Side-chain replacements in a minibinder against an Acidiphilium JAB domain-containing protein

The target was a JAB domain-containing protein from Acidiphilium.

Target sequence: MLTDAFFDQLSVCDNDSEILMKLIKMIDPSTDEGAFMQAVEGQFGGIMGLFGASYSKLVKNNAVGENLAILIKYMQIILIRTIKTKIKNKDLISNITQLYDYLLFKNYASQQEKIIIFLLNSKNFLLKEEIISTGTPNNVMFYPQTVIRHVIESSATSFILVHNHPSGDPSPSNDDVIQTRELQKVCKMLAINFHDHIIVGDTDTYSMRKNAILH

Starting binder sequence: SLLQFLFNFMGAIAIYVQSGGNARVFIEALEYVIRYIEENDPDDEDGRIFTEFLRELVEEFERELQ

Here is the predicted structure of the unmutated complex.
């Protein structure tokens, strides 16, 4: 009875921000509504950015108390599990848009530039997702021998390389292009299928293959 | 939508908090959310995955009541 009435009230809300604020006030009544919503739009770039933010970024804002920040991180864990389960159980190359969604969500939580490898079997099913390099704020470097070692150690036949731009702009640097082409040369020599290099920004991705950097 | 499913789960948590942490109230709220998703979005892949996680949570709380 109470449960039905409560969920019926949520279903009549006009927008996601209104729903979120009602829920937050019920969970933590001390929340400053104006400050919280301004942080969501300004600091986090929207509701999904809020749920993708790191704990340290959440608690830095006075609008989000420590207990609420912990709850938001638990909600993020459930979201990530749901999205990742969706991409693990199918041909990842044939379902590449679901990978883009996963990458966009997951990289909202990172302020540090990193290189991630998605290791695939011969059916393009995800075997492993691994961070292989973390960079300084200005650049990230990866070496072909590091990439190849991960491929061999996982018994993968192919892979997707990913890195994020904390700036939010997914456009490749000249170094990104050069490093990608050097890696492609090595992979071709070793008969390893380098499917793509994807750069992840705030709201968009850049595919090296779609933009004819990889052939 | 996955965000809508998350909001429904947050609603169950809000009811749980307002009940003073009553596990039976939480289980009932979670079961309502599961039925709501299954009835309104039966073919949604995100919904199926999400309700499996909610069922895991229901089972966890049911064990704690024993």
């Amino acid at each position: 009875m109470l449960t039905d009435a409560f969920f019926d009230q949520l279903s009549v809300c006009d927008n996601d921000s209104e729903i979120l604020m009602k829920l937050i006030k019920m969970i933590d009544p001390s929340t400053d509504e104006g400050a919280f919503m301004q942080a969501v739009e300004g600091q986090f770039g929207g509701i999904m950015g809020l749920f993708g933010a790191s704990y340290s970024k959440l608690v830095k804002n006075n609008a989000v108390g420590e207990n609420l920040a912990i709850l938001i991180k638990y909600m993020q864990i459930i979201l990530i599990r749901t999205i990742k389960t969706k991409i693990k159980n199918k041909d990842l190359i044939s379902n590449i848009t679901q990978l883009y969604d996963y990458l966009l969500f997951k990289n909202y939580a990172s302020q540090q530039e990193k290189i991630i490898i998605f290791l695939l079997n011969s059916k393009n099913f995800l075997l492993k997702e691994e961070i292989i390099s973390t960079g300084t704020p200005n650049n990230v470097m990866f070496y072909p021998q590091t990439v190849i070692r991960h491929v061999i150690e996982s018994s993968a036949t192919s892979f997707i390389l990913v890195h994020n731009h904390p700036s939010g702009d997914p456009s490749p640097s000249n170094d990104d292009v050069i490093q990608t082409r050097e890696l492609q040369k090595v992979c071709k020599m070793l008969a390893i299928n380098f499917h793509d290099h994807i750069i992840v920004g705030d709201t968009d991705t850049y595919s090296m293959r779609k933009n004819a950097i990889l052939h | 939508s996955l965000l809508q499913f998350l909001f429904n789960f947050m609603g169950a948590i809000a009811i749980y908090v307002q009940s003073g942490g009553n596990a039976r109230v939480f289980i009932e709220a979670l079961e309502y959310v599961i039925r709501y998703i299954e009835e309104n979005d039966p073919d949604d892949e995100d919904g199926r995955i999400f309700t499996e996680f909610l069922r895991e949570l229901v089972e966890e709380f049911e064990r704690e009541l024993q």

All structures and effects on binding were computed, and none was measured experimentally.

1. The first mutant combined L2V, I15N and F53Y. Binder Leu2 had contacted target Leu79, Thr82 and Ile83; Ile15 had met target Thr3, Phe6 and Phe7; and Phe53 had lain against target Ile78 and Arg81. The predicted outcome for engagement of the target was a large loss, and the starting sequence remained the working design. The mutant could not be placed reliably. A polar asparagine beside the target's phenylalanines may have contributed.

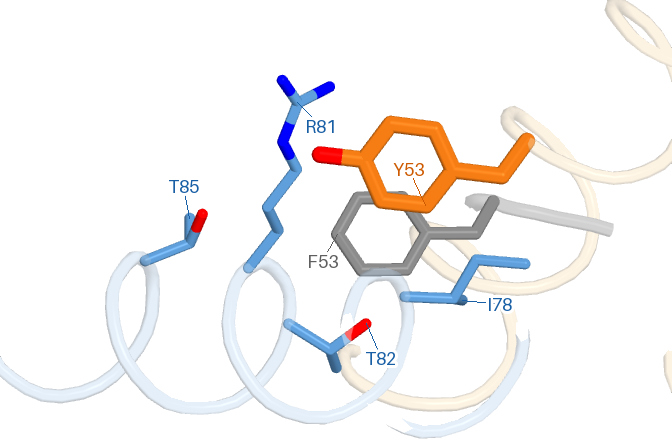
F53Y, with the old side chain in gray, the new one in orange, and target Ile78, Arg81, Thr82 and Thr85 in blue. Dashes in these pictures mark polar contacts in a single prediction; the text follows the consensus of the predictions, so the two can differ.

2. F53Y was next made alone, adding a hydroxyl to the helix 3 ring beside target Ile78 and Arg81. This mutant and the working design were predicted to bind about equally, and it was not kept. Tyr53 hydrogen-bonded to target Thr85 but left Ile78, and binder Glu56 lost its salt bridge to target Arg81. Gains and losses may have cancelled, which pointed to L2V or I15N in the preceding loss.

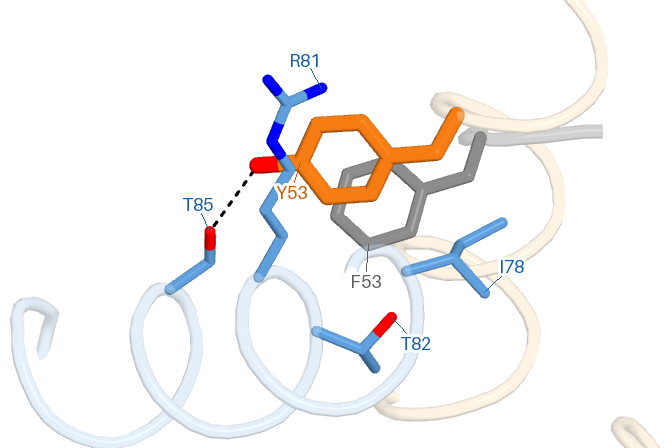
F53Y beside target Ile78, Arg81, Thr82 and Thr85.

3. A14H, I15S, E45Q and I49M were made together. In helix 1, Ala14 had touched target Met26, and Ile15 target Thr3, Phe6 and Phe7. In helix 3, Glu45 had paired with target Lys90, and Ile49 had met target Thr82 and Thr85. The modelled grip loosened, and the mutant was dropped. No dependable binding mode emerged, although losing a nonpolar side chain at 15 or the charge at 45 could have mattered.

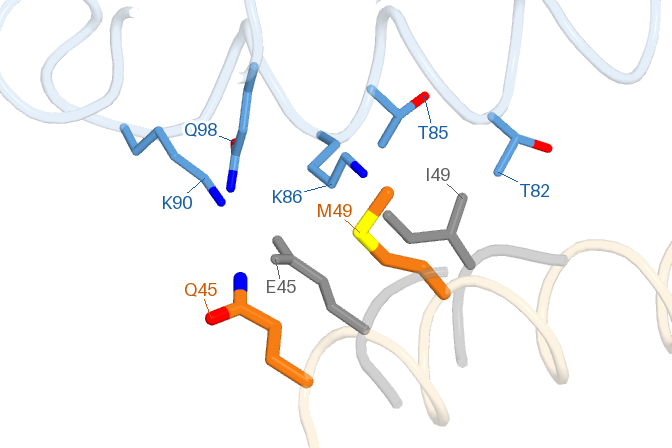
I49M and E45Q, overlaid on the earlier design's pose, with target Thr82, Thr85, Lys86, Lys90 and Gln98.

4. Q4R replaced a helix 1 glutamine that had made no consistent target contact. Taking on this replacement improved predicted binding, and the mutant became the working design. Arg4 formed a salt bridge with target Asp16 and a hydrogen bond to the backbone of target Cys13, while binder Ile13 gained contact with target Ile27. The long, positive side chain probably reached an acidic site that glutamine could not exploit.

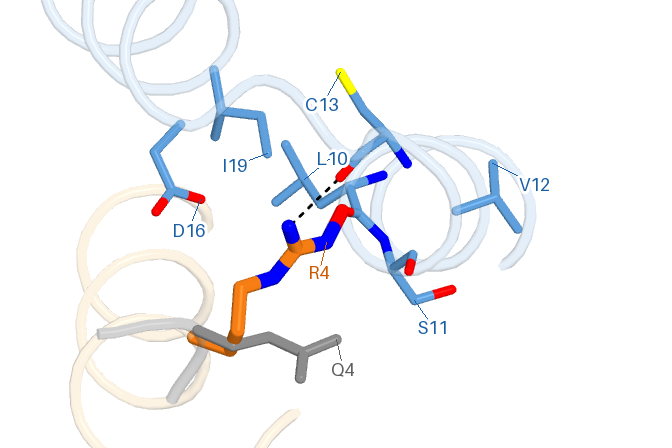
Q4R near target Ser11, Cys13, Asp16 and Ile19.

5. The next mutant carried I15L, E28D and F53I. Ile15 had rested on target Phe6 and Phe7, and Phe53 on target Ile78, whereas Glu28 in helix 2 had no regular target partner. The computed outcome was an improvement, and all three were carried forward. Leu15 additionally reached target Thr3, Ile53 added target Arg81 and Thr82, and Asp28 stayed off the interface. A better aliphatic fit at 15 or 53 was plausible, but their contributions were not separated.

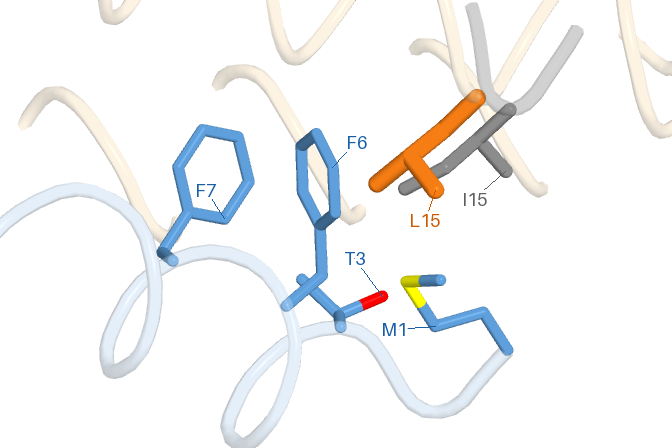
I15L with target Met1, Thr3, Phe6 and Phe7.

6. N8F, F26Y and E31K followed. Asn8 in helix 1 had only grazed target Phe7, and neither helix 2 residue had made lasting target contact. Against the working design, this mutant was predicted to bind more tightly, and it took over that role. Phe8 lay against target Phe7 and Ser11, Tyr26 brushed target Tyr74, and Lys31 remained unengaged. Binder Phe9 and Val17 gained target Tyr74 and Ile27, respectively, so the benefit may have come from broader nonpolar contact.

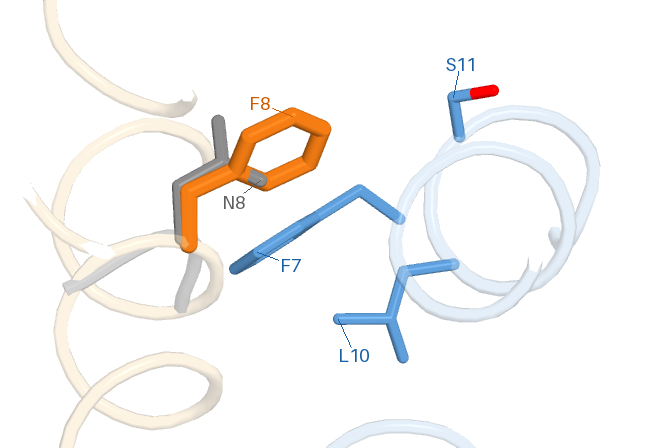
N8F with target Phe7, Leu10 and Ser11.

7. L6V, F8V, A12L and A29E were combined. Leu6 had contacted target Phe51, Phe8 had met target Phe7 and Ser11, and both alanines had lightly touched target Phe7. The predicted grip loosened greatly, and the mutant was discarded. With no trustworthy complex, the cause was unresolved. Valine may have been too short at 6, or the larger residues at 12 and 29 may have crowded target Phe7.

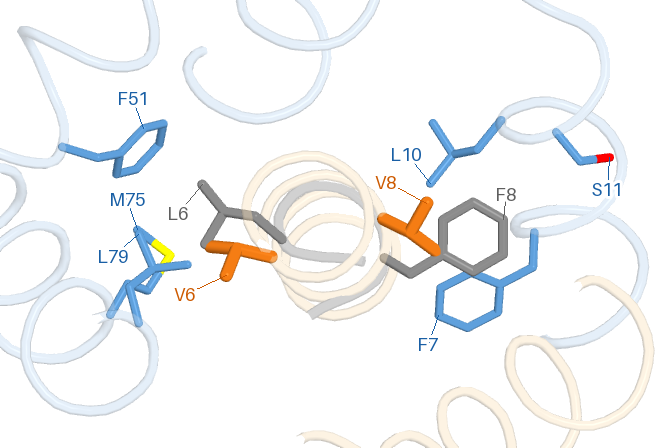
L6V and F8V, overlaid on the earlier design's pose, with target Phe7, Ser11, Phe51, Met75 and Leu79.

8. L3R changed a helix 1 leucine in marginal contact with target Asp16, Ile47 and Met48. The result was a loss of predicted binding, so leucine stayed. Arg3 formed a salt bridge with target Asp16 and lay against Met48, contacts that did not explain the decline. One possibility was that a bulky, charged group fitted poorly in this partly nonpolar site, next to binder Arg4.

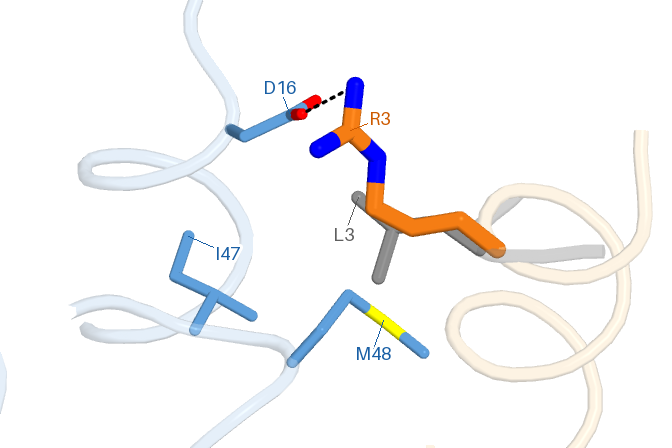
L3R with target Asp16, Ile47 and Met48.

9. Another mutant combined F8E, F50K, E56Q and L57T. Phe8 had met target Phe7 and Ser11, Phe50 had contacted target Ile78, Glu56 had paired with target Arg81, and Leu57 had skimmed target Tyr74 and Ile78. The predicted outcome was essentially no change, and the working design stood. Glu8 and Thr57 made only faint contacts, and Lys50 and Gln56 had no steady ones. Binder Glu60 took over the salt bridge to target Arg81, perhaps offsetting some of what was lost.

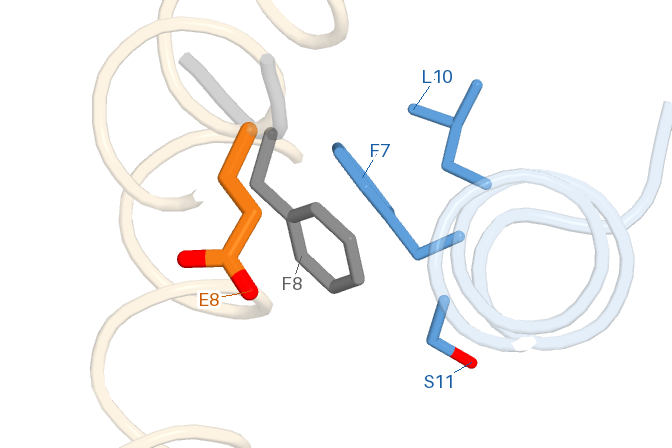
F8E with target Phe7, Leu10 and Ser11.

10. G11K, L15K and Y26M were made together. Gly11 had sat just within reach of target Phe6, Phe7, Leu10 and Leu23; Leu15 had rested on target Phe6 and Phe7; and Tyr26 had brushed target Tyr74. The mutant was predicted to bind far more weakly than the working design and was set aside. Lys11 contacted target Leu2, Phe6, Leu23 and Met26, but Lys15 left the phenylalanines and binder Met26 was unengaged. Introducing charges into this hydrophobic patch was probably costly.

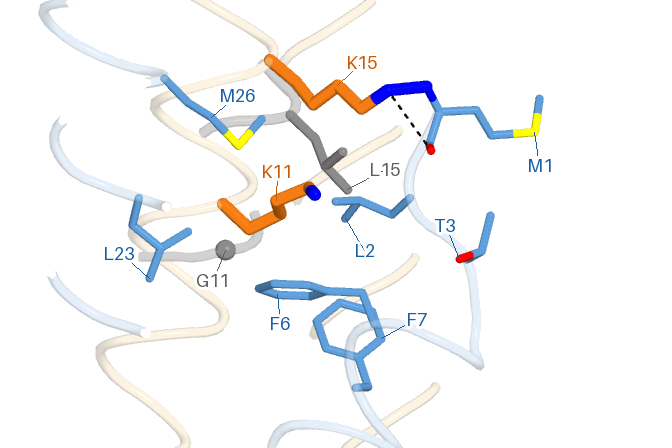
G11K and L15K with target Met1, Leu2, Phe6, Phe7, Leu23 and Met26.

11. L6I, G11F, A14W and I49E came next. Leu6 had touched target Phe51, Gly11 had bordered the patch around target Phe6, Ala14 had met target Met26 and Ile27, and Ile49 had contacted target Thr82, Thr85 and Lys86. The modelled grip slackened sharply, and none was retained. No reliable placement was found. Large rings at 11 and 14 may have held helix 1 off the target, although the other replacements could also have contributed.

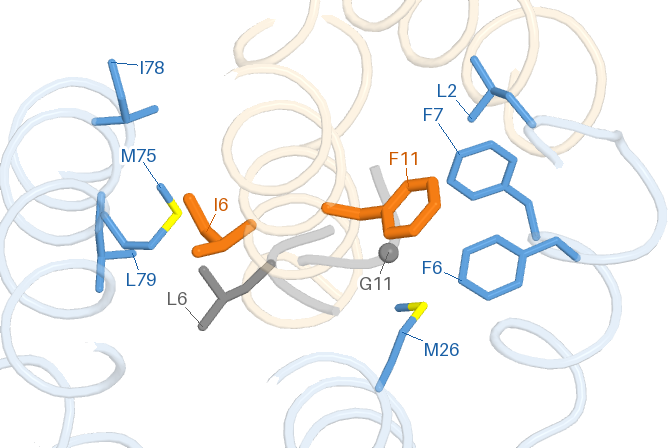
G11F and L6I with target Phe6, Phe7, Met26, Met75, Ile78 and Leu79.

12. L3T, F7L, V17M and L57K were combined. Leu3 had grazed target Asp16, Ile47 and Met48, and binder Phe7 had sat among target Asp16, Ile19, Leu20, Leu23 and Ile47. Val17 had met target Ile27, and Leu57 had skimmed target Tyr74 and Ile78. Taking on the set improved computed binding, giving a new working design. Thr3 engaged its neighbours more closely, Leu7 exchanged target Ile47 for Phe51, and Met17 and Lys57 made only light contacts. Binder Arg4 paired with target Asp16, and Leu6 reached target Met48. Smaller side chains at 3 and 7 may have let helix 1 seat better.

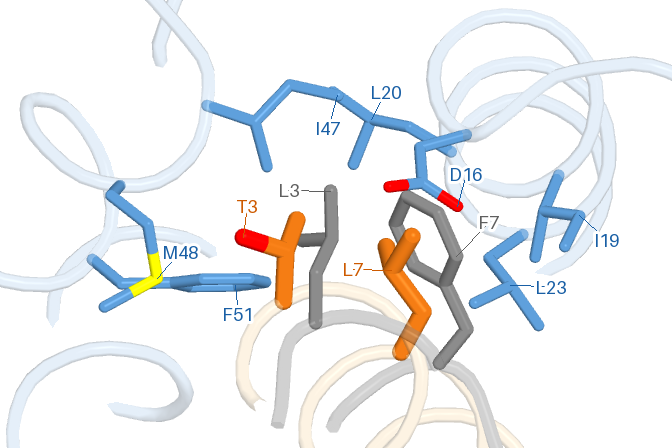
F7L and L3T with target Asp16, Ile19, Leu20, Leu23, Ile47, Met48 and Phe51.

13. The next mutant carried L7Q, I49A and F50V. Leu7 had nestled among target Asp16, Ile19, Leu20, Leu23 and Phe51; Ile49 had met target Thr82, Thr85 and Lys86; and Phe50 had touched target Ile78. The predicted outcome was a large loss, and the mutant was dropped. Its binding mode was uncertain. Because lysine had been tolerated at 50 in mutant 9, burying a polar group at 7 or truncating Ile49 seemed the likelier cause.

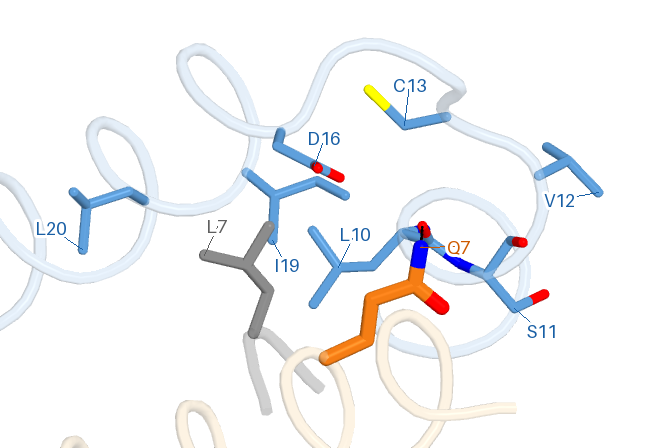
L7Q near target Leu10, Cys13, Asp16, Ile19 and Leu20.

14. Y32A removed a helix 2 ring that had contacted target Asp4 and Phe7 and hydrogen-bonded to Asp8. The mutant and the working design were expected to bind about equally, and tyrosine was retained. Ala32 kept only the contact with target Phe7. The interactions with the aspartates apparently added little, perhaps because water competed for them.

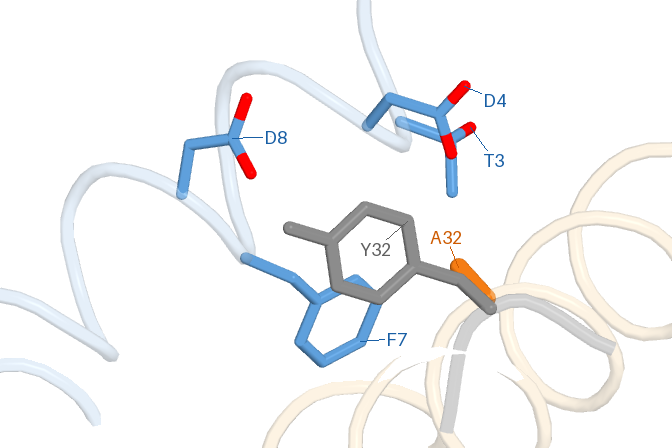
Y32A with target Thr3, Asp4, Phe7 and Asp8.

15. T3I replaced the threonine lying against target Asp16, Ile47 and Met48. The predicted grip neither tightened nor loosened appreciably, and threonine stayed. Ile3 touched the same residues, and binder Leu2 gained target Met48. A compact, branched shape may have mattered more here than the hydroxyl.

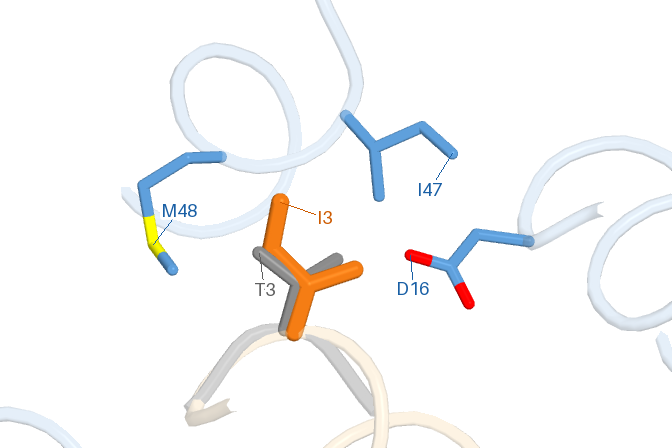
T3I with target Asp16, Ile47 and Met48.

The best design was mutant 12, which was predicted to bind far better than the start and had a confidently modelled interface. It carried L3T, Q4R, F7L, N8F, I15L, V17M, F26Y, E28D, E31K, F53I and L57K.

Final binder sequence: SLTRFLLFFMGAIALYMQSGGNARVYIDALKYVIRYIEENDPDDEDGRIFTEILREKVEEFERELQ

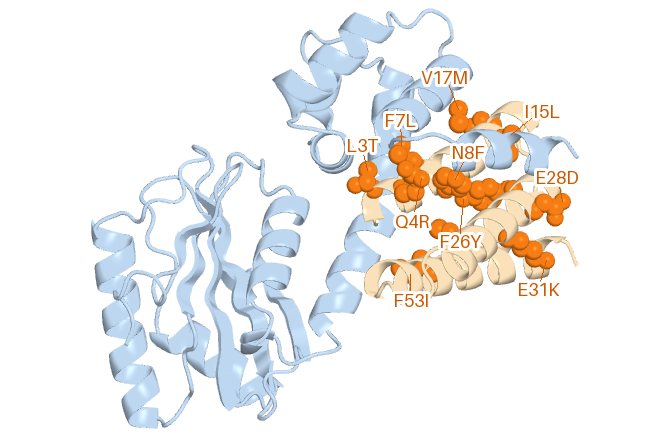
The final complex, with the target in pale blue, the binder in pale orange, and side chains that differ from the start as orange spheres.

Overall, the predictions favored a hydrophobic face on binder helix 1. Leu6, Leu7, Phe9, Met10 and Ile13 covered the surface around target Leu20, Leu23, Phe51 and Met75, while Leu15 met target Phe6 and Phe7. Arginine at binder position 4, opposite target Asp16, was the only replacement to improve predicted binding when tested alone, and position 3 accepted threonine or isoleucine. On helix 3, the favored design placed Ile49 and Ile53 along the target helix from Ile78 to Lys86, with acidic residues facing target Arg81, Lys86 and Lys90. Binder position 32 tolerated alanine, and 8, 50, 56 and 57 tolerated a joint change. The predictions disfavored arginine at 3 and, on the weaker evidence of combined replacements, polar or charged residues at 7 and 15, large side chains at 11 and 14, and the loss of isoleucine at 49.